Interviewer: What does one glutamate, on a helix at the edge of a greasy patch, ask of a binder? It belongs to RuvA, the Holliday junction branch migration complex subunit, here from Catonella, and the binder is a minibinder of 77 residues.
Target sequence: MIASVKGKLEGVTTESVIIDVNGLGVEAIVPTTVINLLPKIDENIKLHTYLHVREDVMQLYGFLEKEDLDFFKLLITVNGIGPKAAIAILSSMPTDILTFAILSEDTKTIQKAQGIGAKTAKKLVLELKDKVGIIKTPQNTGSEIYDNAALTIGINSEIKDEAVQVLTALGYSQTEAVKAISTVEMYEEMTSEELVKLSLKNLM
Starting design: SIRKELVKAFKEFLKKPNEKTLKKAIKAYIQFRLENFSSKENRKVKKAVNLLFRLGFSVSEIMKILAKQFLKKVENQ

Predicted structure:
């Protein structure tokens, strides 16, 4: 119903933003990653939004990128994952890391999100494993504002993607490649070549 | 027929890996790739093979990987 909100940033809380749309203050709940990427007060901002309506609640959820909104919508389709849990998941990790965790069946990484237990993480993986390829790499121009930790996570994702490409070029399926890579303990400064070598030990 | 020749060469190589069966497998594989894949697709395989050479894999070890994965796909079709 409300697909997007565009206006001037009026206020920020720990979990929400208020956007002034010609004198109307619109509050949207956002992931922590959005909070870290906001412009200055009174600057223009546009959020892609999802309006959650129940008998006793009307709440707007907002994202800087369309792909993040699409991932949010996908997450809330999983029984046991509501909007609060989906925001927690998207606040805890970039969508690239989340996609890789789902494809590799890494329920431990998913459980790092507050309020997500082992049973729910397994259900999330089972239900979304075949669907995350549709929303794949988000075109997120705001990822450059991530701190050094987020940059390090992005570098690890690139190393894993390169390793997947090598393994699939050798004839392994994407699922086999991702599973083999997920069993390898990553270390600082690990190259895609080293990751391929260790992954092949598990495939051979 | 090129595909059938590759299947035969790969099976012989995996059953009895030696210099003769290895050379036949390489020749058959190159012919198969030139007939069935674009230059862009073949460059991806060449990059992967070159990476394995840098990691210290022998030609025989690389060809075993390629043969096993190809035959697995043939059986699933």
């Amino acid at each position: 119903m409300i697909a997007s909100v565009k206006g001037k940033l009026e206020g920020v809380t720990t979990e929400s933003v208020i956007i002034d749309v010609n004198g109307l203050g619109v509050e949207a709940i956002v992931p922590t990653t959005v909070i870290n990427l906001l412009p200055k007060i009174d600057e223009n901002i546009k959020l892609h939004t999802y309006l959650h309506v129940r008998e006793d609640v009307m709440q707007l959820y907002g994202f800087l990128e369309k792909e993040d909104l699409d991932f949010f919508k996908l997450l809330i389709t999983v029984n046991g994952i509501g909007p609060k849990a989906a925001i927690a998941i998207l606040s805890s990790m970039p969508t690239d890391i989340l996609t890789f965790a789902i494809l590799s069946e890494d329920t431990k990484t998913i459980q790092k999100a507050q309020g997500i237990g082992a049973k729910t993480a397994k259900k999330l993986v089972l239900e979304l494993k075949d669907k995350v390829g549709i929303i794949k790499t988000p075109q997120n121009t705001g990822s450059e504002i991530y701190d050094n930790a987020a940059l390090t996570i992005g570098i690890n994702s690139e190393i894993k993607d390169e390793a997947v490409q090598v393994l699939t070029a050798l004839g392994y399926s994407q699922t086999e490649a991702v599973k083999a890579i997920s069993t390898v303990e990553m270390y600082e400064e690990m190259t895609s070549e080293e990751l391929v070598k260790l992954s092949l030990k598990n495939l051979m | 027929s090129i595909r059938k020749e590759l299947v035969k060469a790969f099976k012989e190589f995996l059953k009895k890996p030696n210099e003769k069966t290895l050379k036949k497998a390489i020749k058959a594989y190159i012919q198969f790739r030139l007939e069935n894949f674009s230059s862009k697709e073949n460059r991806k395989v060449k990059k992967a093979v070159n990476l394995l050479f840098r990691l210290g894999f022998s030609v025989s070890e690389i060809m075993k990987i390629l043969a096993k994965q190809f035959l697995k796909k043939v059986e699933n079709q």

Designer: That glutamate is the target's E193. In the starting design, the binder's L51 and L55 lie against it and R54 forms a salt bridge with it, all from helix 3. Around it the target offers V166, L170, V196, L200 and M204, which are greasy, and K197, which is charged. All of this, structures and binding outcomes alike, is computed from models; none of it is measured.

Interviewer: The opening round is L51M, in helix 3. How does it fare?

Designer: It comes out ahead of the starting design in the prediction, so L51M is carried forward. L51 touches the target's E193 and V196; M51 keeps both and adds V166. The pose also shifts, bringing V45 against A169 and K47 into a salt bridge with E162. Methionine's longer, flexible side chain probably helps it reach V166.

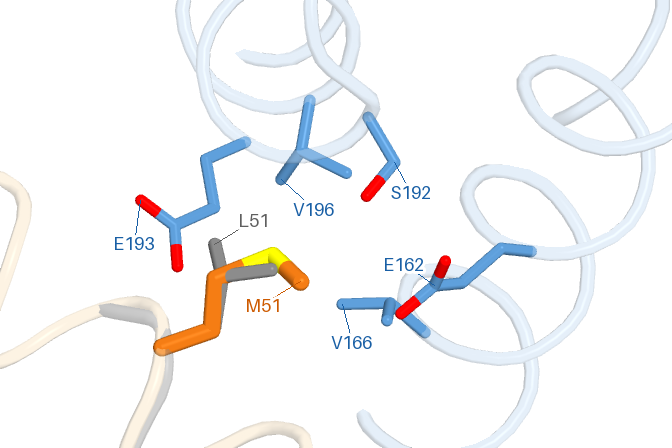
Close-up of L51M, with the old side chain in gray, the new one in orange and target residues including V166, E193 and V196 in blue. In every panel, a dashed line is a polar contact in that particular model; the text counts only contacts that most of the models share.

Interviewer: One position along is L52Y.

Designer: This one is far less likely to bind, by the model, and the current lead stays. L52 sits against the target's L170. With tyrosine there, the model no longer settles on a reliable placement of the binder. Tyrosine is bulkier and carries a polar hydroxyl, which may not suit the spot leucine fills.

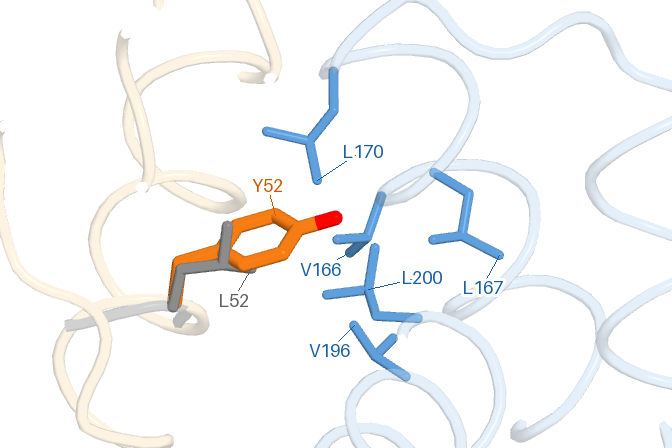
Close-up of L52Y, laid onto the earlier design's pose, near the target's V166, L170 and V196.

Interviewer: Then R54S, the residue that pairs with the glutamate.

Designer: The prediction hardly moves, and the lead is unchanged. R54's salt bridge with the target's E193 disappears, S54 makes no lasting contact of its own, and the pose shifts. Serine has no charge to offer E193, yet the loss seems to cost little here; the contacts don't show what compensates.

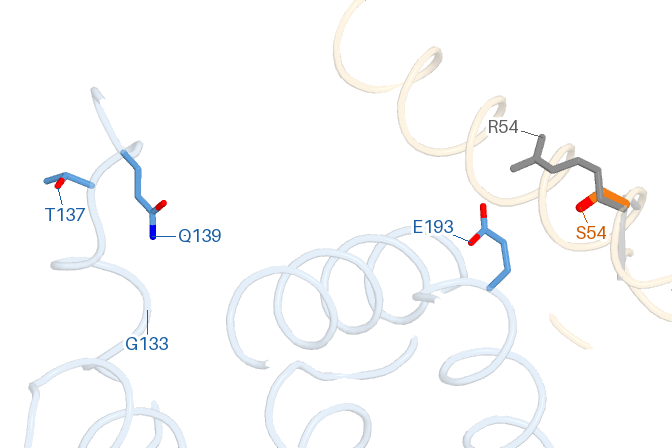
Close-up of R54S, with the target's T137, Q139 and E193.

Interviewer: The next round pairs V45W/K47H, both in helix 3.

Designer: The pair comes out behind in the prediction and is dropped. W45 still rests on the target's A169, as V45 does. K47's salt bridge with E162 becomes a hydrogen bond from H47, and K73 loses its contact with G171 as the pose shifts. Histidine usually carries less positive charge than lysine, which may weaken the pairing with E162, but the round can't separate the two substitutions.

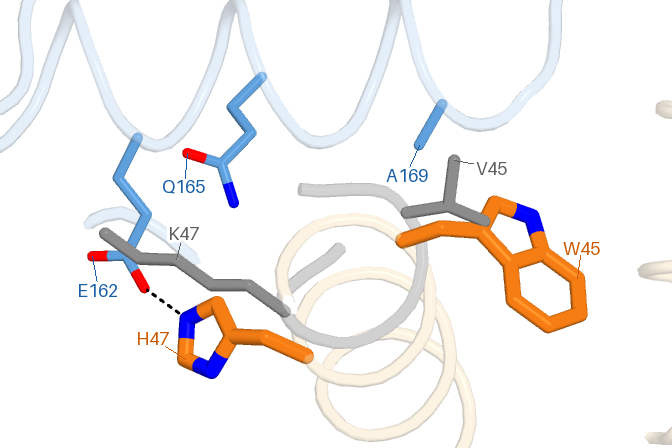
Close-up of V45W/K47H, with the target's E162, Q165 and A169.

Interviewer: And L55S, still in helix 3?

Designer: Less likely to bind, by the model, so the lead stands. L55 lies against the target's E193 and K197, while S55 only grazes them. Serine is small and polar, so it probably can't replace the greasy surface that leucine provides.

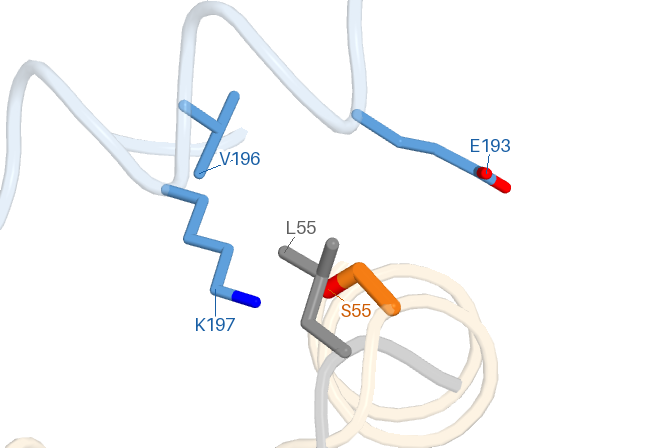
Close-up of L55S, with the target's E193, V196 and K197.

Interviewer: The same position also gets L55R.

Designer: That falls far behind in the prediction, and L55 remains. The model finds no dependable placement for this variant, so there are no new contacts to read. Arginine could in principle pair with E193, but it also brings positive charge close to K197. Like serine, it gives up leucine's greasy character, which seems to be what this spot needs.

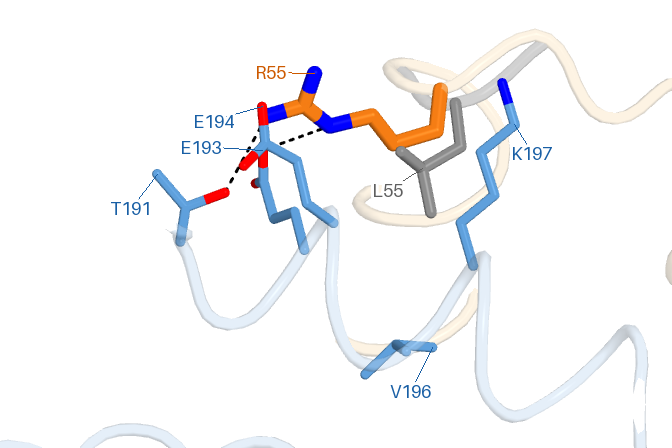
Close-up of L55R, with the target's E193, V196 and K197.

Interviewer: V59Q moves over to helix 4.

Designer: It comes out ahead, by the model, and joins L51M in the current lead. The contacts don't explain why: V59 has only a marginal touch on the target's S104, and Q59 has no lasting contact at all. The pose shifts, but no specific gain stands out.

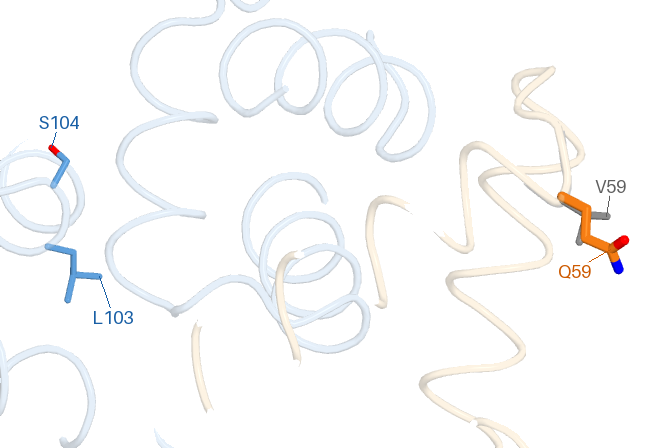
Close-up of V59Q, with the target's L103 and S104.

Interviewer: L52Y returns, now on the lead that carries V59Q.

Designer: Again it is far less likely to bind in the prediction, and it is rejected. L52's contact with the target's L170 gives way to a variant the model can't place with confidence. The new background doesn't rescue tyrosine, which fits the idea that its size or polarity is wrong here.

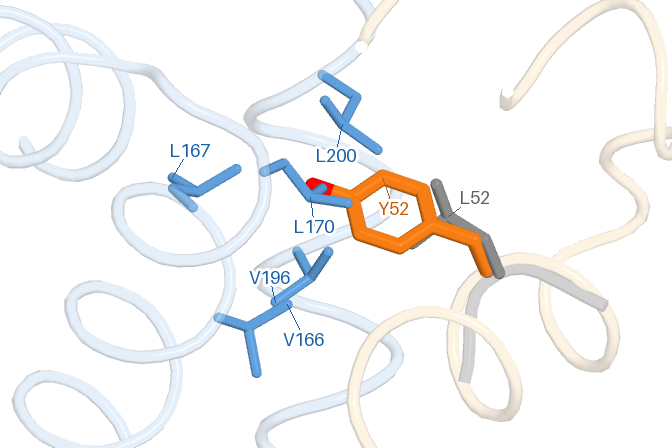
Close-up of L52Y in the newer background, laid onto the earlier design's pose, near the target's L167, L170 and L200.

Interviewer: Next is R54K/I65M, one substitution in helix 3 and one in helix 4.

Designer: Together they land far behind in the prediction, so neither is kept. K54 preserves the salt bridge with the target's E193, as its positive charge allows. I65 touches Y172 and M204; M65 keeps M204 but trades Y172 for L200. That lost contact may matter, though the round doesn't isolate it.

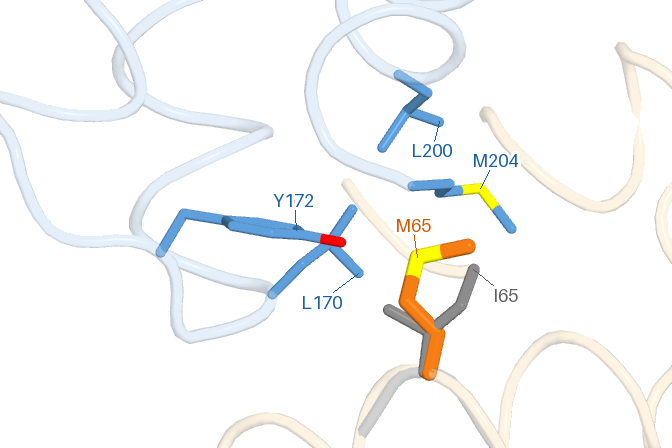
Close-up of I65M, with the target's L170, Y172, L200 and M204.

Interviewer: F57Y changes the loop between helices 3 and 4.

Designer: It makes next to no difference to predicted binding, and F57 stays. Both side chains rest on the target's L200 and M204. Tyrosine keeps the aromatic ring, which is probably why the swap is tolerated.

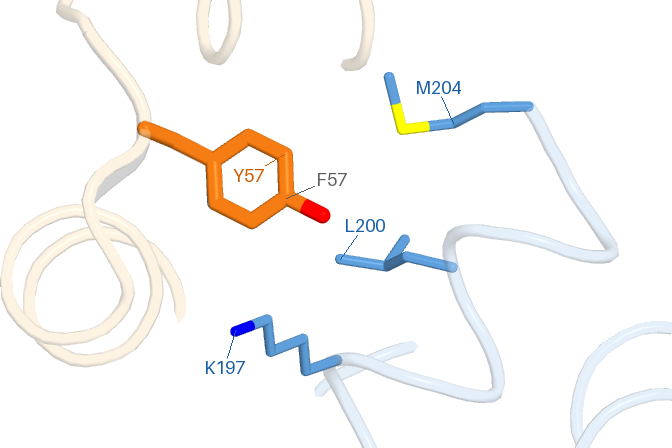
Close-up of F57Y, with the target's K197, L200 and M204.

Interviewer: Now I26V/K46S, in helices 2 and 3.

Designer: This pair comes out far ahead in the prediction, and both substitutions enter the lead beside L51M and V59Q. Neither I26 nor K46 has a lasting contact beforehand. Afterwards V26 lies against the target's F100, and S46 hydrogen-bonds to T95 and D96, including D96's backbone. The pose shifts too: Y29 reaches I97 and F100, and I30 reaches I97. Serine is small and polar, which plausibly suits close contact with T95 and D96, but the credit belongs to the pair.

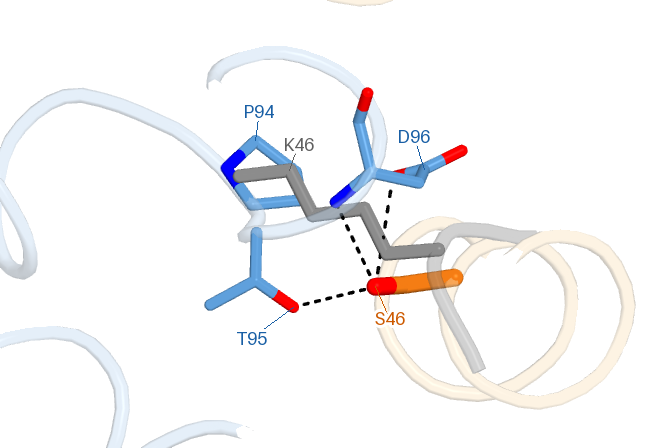
Close-up of K46S, with the target's P94, T95 and D96.

Interviewer: M51L puts leucine back at position 51 of this lead.

Designer: The model sees no real difference, and M51 is retained. L51 now makes the same contacts as M51, with the target's V166, E193 and V196. Both are greasy and similar in size, so in this pose either seems to serve.

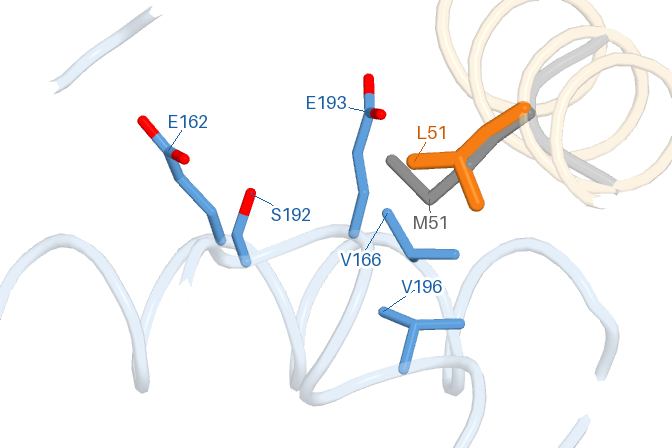
Close-up of M51L, with the target's V166, E193 and V196.

Interviewer: What about L52V/I62F, in helices 3 and 4?

Designer: Far less likely to bind, by the model; both are discarded. On paper the contacts look adequate: V52 still meets the target's L170, and F62 moves from a faint touch on F100 to L170. Q31, K44 and L55 even gain contacts. So the contacts don't explain the drop, and the two substitutions can't be told apart.

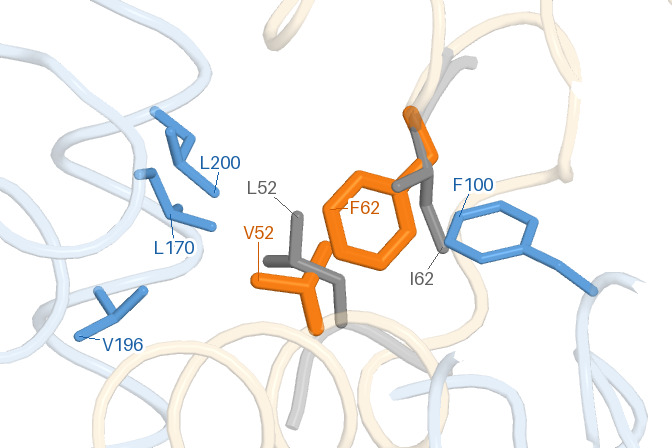
Close-up of L52V/I62F, with the target's F100, L170, V196 and L200.

Interviewer: K23E/I65A also joins two helices, 2 and 4.

Designer: It falls far behind the lead in the prediction and goes no further. K23 touches the target's S104, and E23 loses that. A65 keeps M204 but not Y172. Alanine is much smaller than isoleucine, so it likely leaves greasy surface uncovered, though K23E may share the blame.

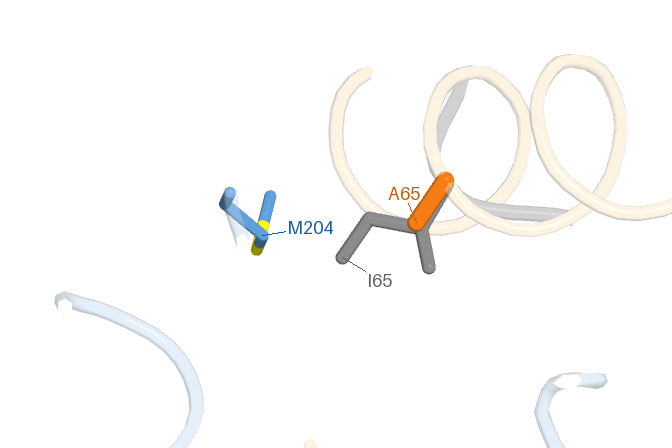
Close-up of I65A, with the target's M204.

Interviewer: And N50Y, in helix 3?

Designer: It comes out behind in the prediction, so N50 stays. N50 touches the target's E67 and D96 and hydrogen-bonds to T95; Y50 keeps only E67. L34 also loses I97, while Q31 gains a hydrogen bond to K112. Tyrosine's bulk probably suits this polar spot less well than compact asparagine.

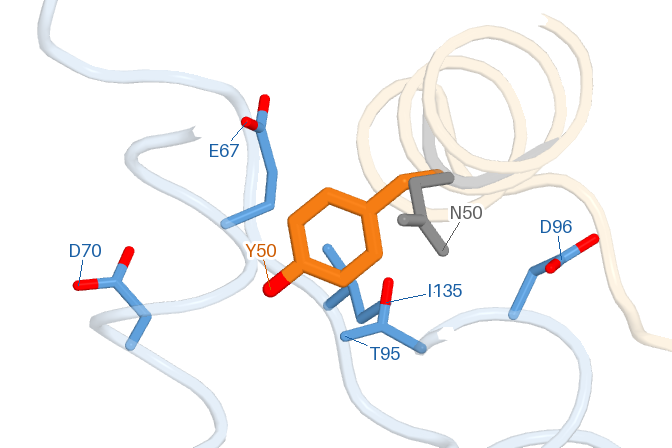
Close-up of N50Y, with the target's E67, T95 and D96.

Interviewer: Where does that leave the design?

Designer: The best design overall is the lead from the I26V/K46S round. It carries I26V, K46S, L51M and V59Q, and is predicted to bind far better than the starting design.
Final design: SIRKELVKAFKEFLKKPNEKTLKKAVKAYIQFRLENFSSKENRKVSKAVNMLFRLGFSQSEIMKILAKQFLKKVENQ

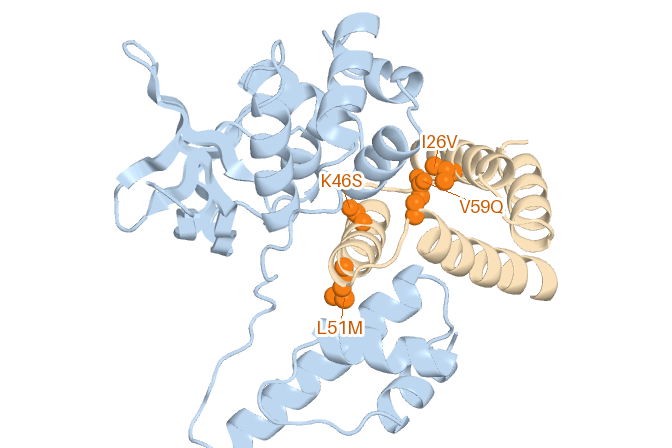
The whole final complex, with the target in pale blue, the binder in pale orange and the side chains that differ from the start as orange spheres.

Interviewer: So what does this target want from a binder?

Designer: The predictions favor a greasy core on helix 3. Keep leucine at 52, against the target's L170: tyrosine fails there twice, and valine fails alongside I62F. Keep leucine at 55 too, since serine and arginine both lose ground. Position 51 accepts methionine or leucine, and 57 accepts phenylalanine or tyrosine.

Around T95 and D96, small polar side chains look best: asparagine at 50 beats tyrosine, and serine at 46 arrives with a large gain, though shared with valine at 26. On helix 4, isoleucine at 65 seems worth keeping, but both changes there come with a partner. Glutamine at 59 is favored over valine for reasons the contacts leave unclear.

As for E193, a salt bridge looks optional: serine at 54 costs almost nothing in the one background where it is tried. The things to avoid are polar or charged replacements at 55, and bulky tyrosine at 50 or 52.